A nanobody against the Z-binding domain of human double-stranded RNA-specific adenosine deaminase

The starting design was a 122-residue nanobody that sat with all three CDR loops against a largely helical face of its target, the Z-binding domain of human double-stranded RNA-specific adenosine deaminase. All structures and outcomes here were computed, and none came from an experiment.

Target sequence: FLDMAEIKEKICDYLFNVSDSSALNLAKNIGLTKARDINAVLIDMERQGDVYRQGTTPPIWHLTD

Starting nanobody: QVQLVESGGGLVQPGGSLRLSCAASGRRAILLKYFPLAWFRQAPGQGLEAVATIRSSGGSTYYADSVKGRFTISRDNSKNTLYLQMNSLRAEDTAVYYCAALSYRTGRAIYWGQGTLVTVSS

The two are predicted to dock like this:
């Protein structure tokens, strides 16, 4: 069970230090077992203006410029 | 690019207090709310010492044994600002204090400030 703040730290670290990414790839690389959990976190970060997505098959998530 | 700028350093007598601030600015500064932040210090002729760290949530902190009970790290993510409250200062606290943003994966600093000098002397 991961804290929401910890998940956001891991997402930001990966997108900043490794690469832009699909939600599925992010979930695999940060150790989440359920992709739905990462989507909710990404949408929350998007609502705050911290990330954005491009494309639909699959969407690729980016840190805001 | 994120720029970190420390302030609040100066000359203080032993037993006194100072509060250091670190302001983040630049294109991606708002994203620092998702990074662990830290204070380091370097005394004259010495290596860097990790003083305190704080997780993005503000709840998980670490302190070097030399400062436990005297220093308090805190952050205000709405202002992109990191703080260090230093109480009961001693001569051995004399150093240049640096703020840093850390990589969660490696624990290493990815952004550094330029430093602020704290001198504790009679």
């Amino acid at each position: 069970f991961l804290d929401m703040a910890e998940i956001k730290e891991k997402i930001c670290d990966y997108l900043f230090n490794v690469s832009d990414s699909s939600a599925l790839n992010l979930a695999k690389n940060i150790g989440l077992t359920k992709a739905r959990d990462i989507n909710a976190v990404l949408i929350d970060m998007e609502r705050q203006g911290d990330v954005y997505r491009q494309g639909t098959t699959p969407p690729i998530w980016h840190l805001t410029d | 690019q994120v720029q970190l700028v420390e302030s609040g350093g100066g000359l203080v007598q032993p037993g006194g207090s100072l509060r250091l601030s670190c302001a983040a600015s630049g294109r991606r500064a708002i994203l620092l709310k998702y990074f662990p932040l830290a204070w380091f210090r370097q005394a004259p002729g010495q290596g860097l010492e990790a003083v305190a760290t704080i997780r993005s949530s503000g709840g998980s902190t670490y302190y070097a044994d030399s400062v436990k009970g005297r220093f308090t790290i805190s952050r205000d993510n709405s202002k992109n600002t990191l703080y260090l409250q230093m109480n009961s200062l001693r001569a051995e606290d004399t150093a240049v204090y640096y703020c840093a943003a850390l990589s969660y994966r490696t624990g290493r600093a990815i952004y550094w400030g330029q430093g602020t000098l704290v001198t504790v002397s009679s």

Numbering is sequential along each chain and follows no antibody scheme. In CDR1, Tyr34 lay against the target's Lys8, Cys12, Met45 and Asp50 and hydrogen-bonded to that aspartate, while Lys33 and Arg28 formed salt bridges with target Asp50 and Asp65, respectively. Arg55 and Ser56 of CDR2 held target Glu9, and Tyr104 and Arg105 of CDR3 met target Asp13. The binder's Phe35, Ile110 and Tyr111 gathered around target Phe16.

Each mutant carried one or more swaps in the binder and was compared with the best design so far, the reference, from which it was made.

Mutant 1. If the binder took on Arg27His + Phe35Leu + Tyr104Ile, its engagement with the target was predicted to be preserved, and the reference stayed. His27 gained a hydrogen bond to target Asp65, and Leu35 traded target Phe16 for Asp13. Ile104 kept the tyrosine's packing but lost its hydrogen bonds to target Glu6 and Asp13. Gains and losses may have cancelled.

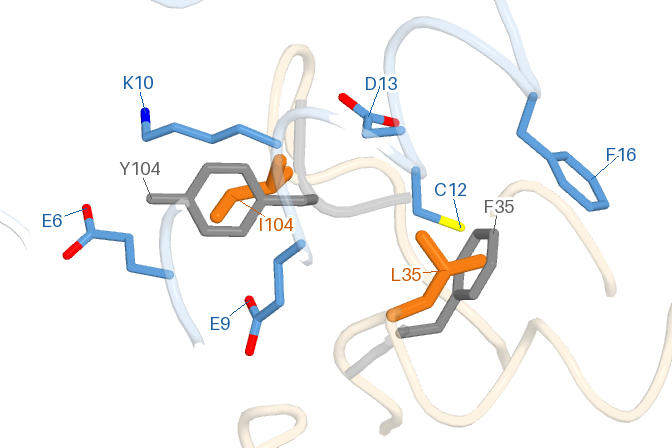
Tyr104Ile and Phe35Leu near target Glu6, Glu9, Asp13 and Phe16, with old side chains gray, new ones orange and target residues blue. Only one of the repeated predictions is pictured each time, with dashes for its possible hydrogen bonds; the text goes by what most predictions agree on, which may be fewer bonds.

Mutant 2. With Ser56Lys, predicted affinity decreased, and the swap was dropped. Ser56 had hydrogen-bonded to target Glu9 through both backbone and side chain. Lysine might seem a natural partner for glutamate, but the mutant could not be placed reliably, so perhaps that close approach needed a small residue.

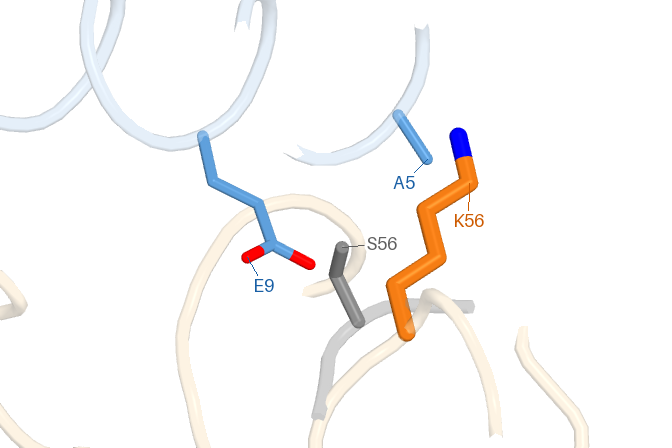
Ser56Lys with target Ala5 and Glu9.

Mutant 3. For Leu31Ile, computed binding stayed put, as did the reference. Leu31 had rested on target Asp50 and Leu63, whereas the isoleucine only grazed Phe16. Binder Arg28 lost its salt bridge to target Asp65 while Arg27 found one with Asp50, which may have compensated.

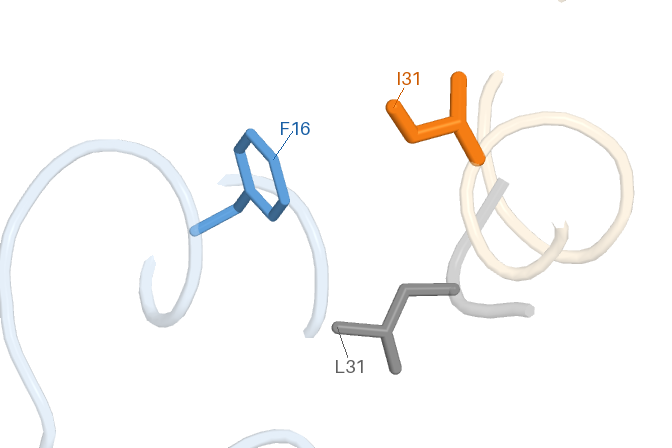
Leu31Ile with target Phe16, the old binder laid onto the new pose.

Mutant 4. Once Arg27Asn + Tyr34Gln + Arg105Trp went in, binding was expected to fall below the reference, which was kept. No dependable pose emerged. Glutamine would struggle to replace the broad packing of the Tyr34 ring, making it my first suspect. However, two positive charges also disappeared near target Asp65 and Asp13, and the effects could not be separated.

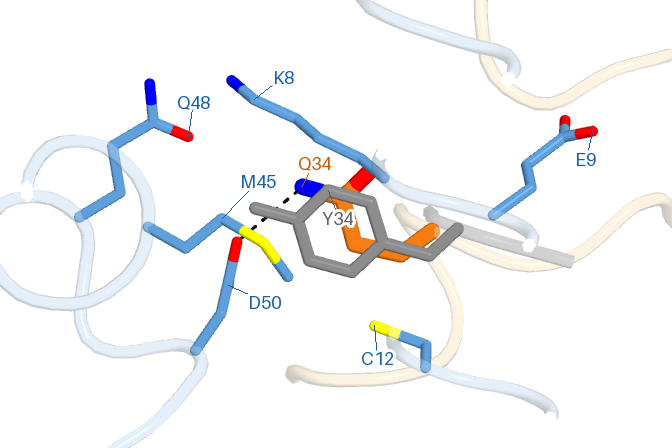
Tyr34Gln with target Lys8, Cys12, Met45 and Asp50.

Mutant 5. When the binder took on Ser103Leu, its modelled engagement was enhanced, and this became the reference. The serine had hardly reached target Asp13 and Asn17, but leucine lay against Asp13 and Phe16. Added nonpolar contact with that ring probably outweighed the loss of binder Tyr111's contact there and of the Arg28 salt bridge.

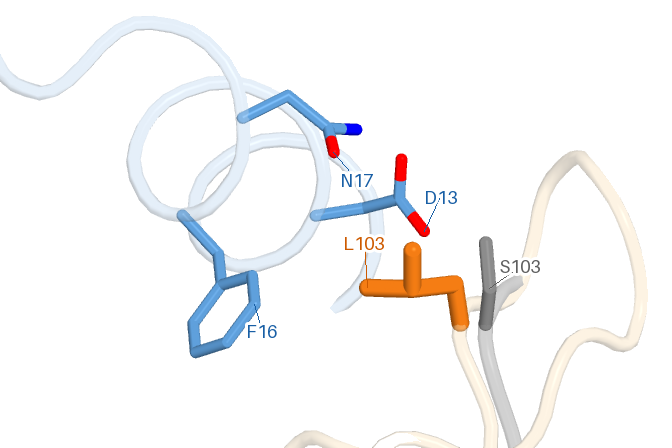
Ser103Leu with target Asp13, Phe16 and Asn17.

Mutant 6. With Arg28Ala + Leu31Ile + Ile110Arg, predicted affinity increased, and all three swaps were carried forward. The pose shifted. Ile110 had touched target Phe16, whereas Arg110 formed a salt bridge with Asp13. Ala28 gave up the arginine's hydrogen bond to the target Thr64 backbone and settled on Phe16, joined by binder Val2 and Arg27. Ile31 only brushed target Cys12, and binder Ile30 took over its packing on Asp50. Since Leu31Ile alone had been neutral earlier, the gain plausibly involved the other swaps, though neither was isolated.

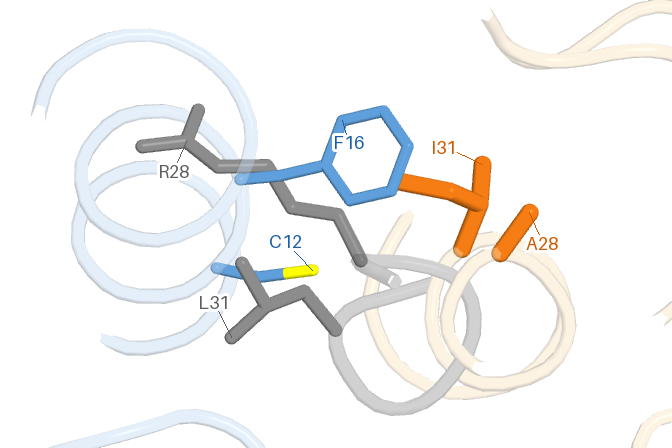
Leu31Ile and Arg28Ala with target Cys12 and Phe16, the old binder laid onto the new pose.

Mutant 7. For Ala28Met + Leu103Ser + Arg105Ser, computed binding held steady, and the reference was unchanged. Met28 lay on target Phe16 as alanine had. In the shifted pose, binder Leu103 and Arg105 had only marginal contact with the target, which may explain why serines were tolerated.

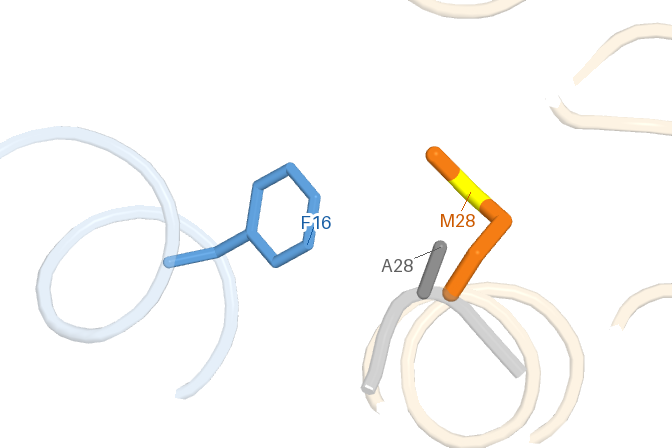
Ala28Met with target Phe16.

Mutant 8. Once Ala28Thr + Tyr104Phe + Arg110Asp was introduced, binding was expected to drop far below the reference, and the mutant was discarded. Thr28 lost hold of target Phe16, while Phe104 still met Glu6 but no longer made the backbone hydrogen bond to Glu9. Target Asp13 lost both its salt bridge to binder position 110 and its hydrogen bond from Tyr111. Reversing a charge beside this acidic helix was a likely cause, although the other swaps may have contributed.

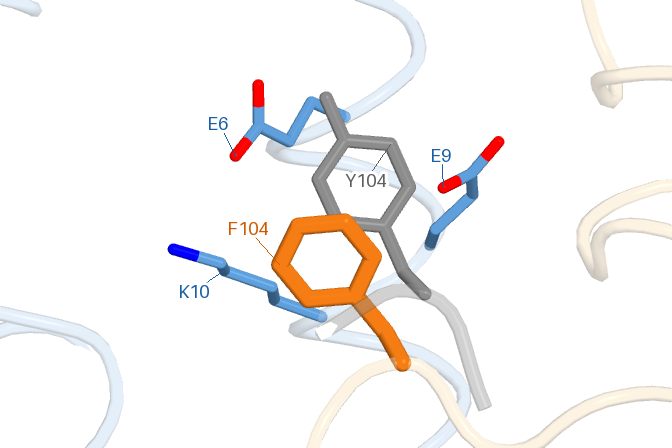
Tyr104Phe with target Glu6, Glu9 and Lys10, the old binder laid onto the new pose.

Mutant 9. If the binder took on Ala28Met + Phe35His + Leu103Ser, its engagement was predicted to be enhanced, and this mutant became the reference. Phe35 had leaned on target Glu9, Cys12 and Asp13. Histidine kept the Glu9 contact and hydrogen-bonded to Asp13, while binder Ile31 and Tyr34 closed onto Cys12. Met28 stayed on target Phe16, and Ser103 remained peripheral. Those two swaps had also appeared in the neutral seventh mutant, which pointed to histidine as the better ring for an acidic surface, though that comparison also differed at position 105.

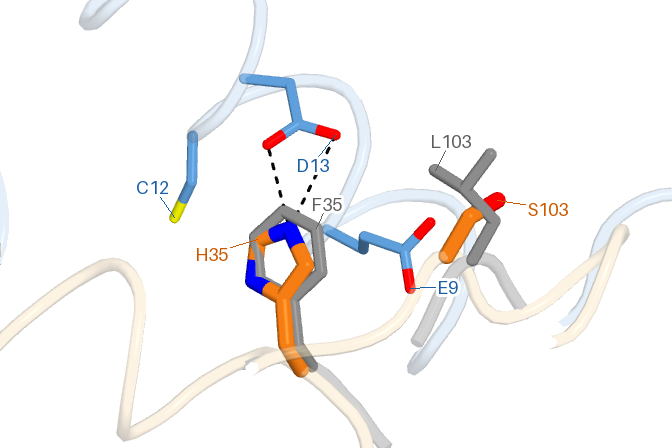
Phe35His and Leu103Ser with target Glu9, Cys12 and Asp13.

Mutant 10. In the case of Arg105Ser, predicted affinity stayed put, and arginine was retained. By now Arg105 formed a salt bridge with target Glu6 but also sat near the like charge of Lys10. Serine removed attraction and repulsion together, perhaps at no net cost.

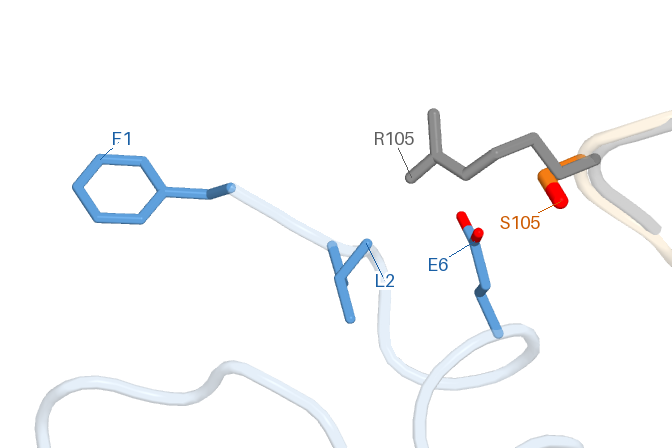
Arg105Ser with target Phe1, Leu2 and Glu6.

Mutant 11. For Met28Glu + Ile30Tyr + Tyr104Asn, computed binding went down sharply, and the reference stood. There was no trustworthy pose, so only the old contacts offered clues. Glutamate put a charge where methionine had covered target Phe16, tyrosine added bulk where isoleucine had fitted against Asp50 and Leu63, and asparagine removed a ring lying on Glu6. Any of these could have hurt.

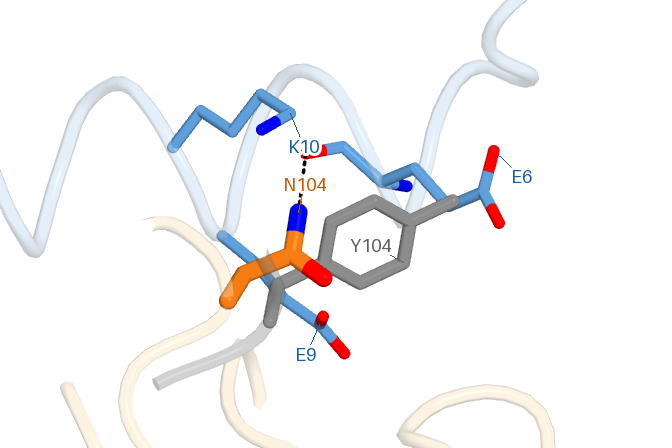
Tyr104Asn with target Glu6, Glu9 and Lys10, the old binder laid onto the new pose.

Mutant 12. Once Pro36His was made, binding was expected to stay level with the reference, and the swap was not kept. Proline had only skimmed target Glu9 and histidine found no lasting partner, so little seemed to be at stake.

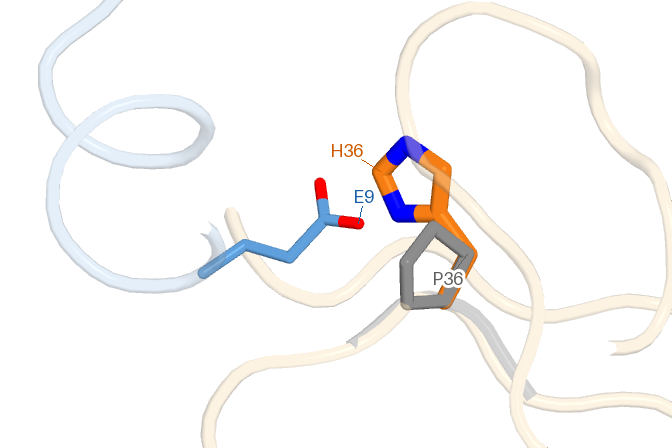
Pro36His with target Glu9.

Mutant 13. When the binder took on Tyr104Arg, its modelled engagement was preserved, and tyrosine stayed in the reference. Arginine replaced a hydrogen bond to target Asp3 with a salt bridge and kept the backbone bond to Glu9. Packing on target Glu6 was lost, as was binder Arg105's salt bridge to it, possibly offsetting the new pairing.

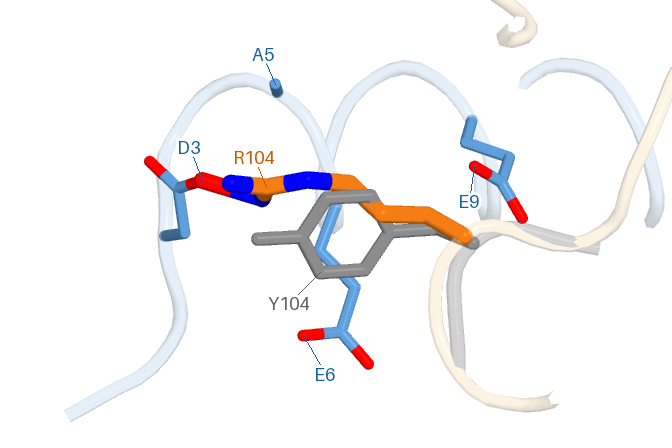
Tyr104Arg with target Asp3, Ala5, Glu6 and Glu9.

Mutant 14. With Leu102Arg, predicted affinity was about the same, and the reference remained. Both side chains scarcely reached target Glu9, so the added charge apparently found nothing to pair with.

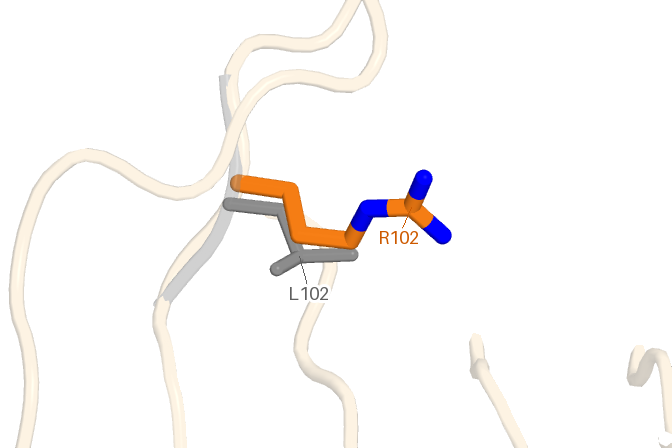
Leu102Arg, with no target residue close enough to be drawn.

The best design overall was mutant 9, which was predicted to bind far better than the start, with a confidently modelled interface. Its net changes were Arg28Met + Leu31Ile + Phe35His + Ile110Arg, position 103 having returned to serine.

Final nanobody: QVQLVESGGGLVQPGGSLRLSCAASGRMAIILKYHPLAWFRQAPGQGLEAVATIRSSGGSTYYADSVKGRFTISRDNSKNTLYLQMNSLRAEDTAVYYCAALSYRTGRARYWGQGTLVTVSS

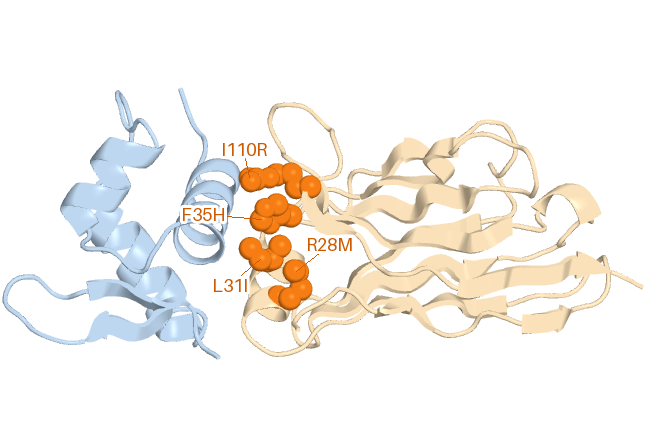
The final complex, with the target pale blue, the binder pale orange and side chains that differ from the start as orange spheres.

The predictions favored a binder that covered the target's nonpolar patch and supplied partners for the acids around it. Binder Arg27, Met28, Ile31 and Tyr111 surrounded target Phe16, with Arg27 also pairing with Asp20, and either alanine or methionine served at position 28. Target Asp13 was best met by a positive side chain at binder position 110 and hydrogen-bonding rings at 35 and 111. Target Asp50 was held by the binder's nonpolar Ile30, positive Lys33 and aromatic Tyr34, whose ring also spanned Lys8, Cys12 and Met45.

Binder positions 36, 102, 103 and 105 tolerated the swaps tried in the later pose, and 104 accepted arginine, though extra positive charge brought no predicted gain by itself. The predictions disfavored lysine at 56 in the starting pose. They also argued against acidic residues at 28 or 110 and against giving up Tyr34, with the caution that each of these was tried only alongside other swaps.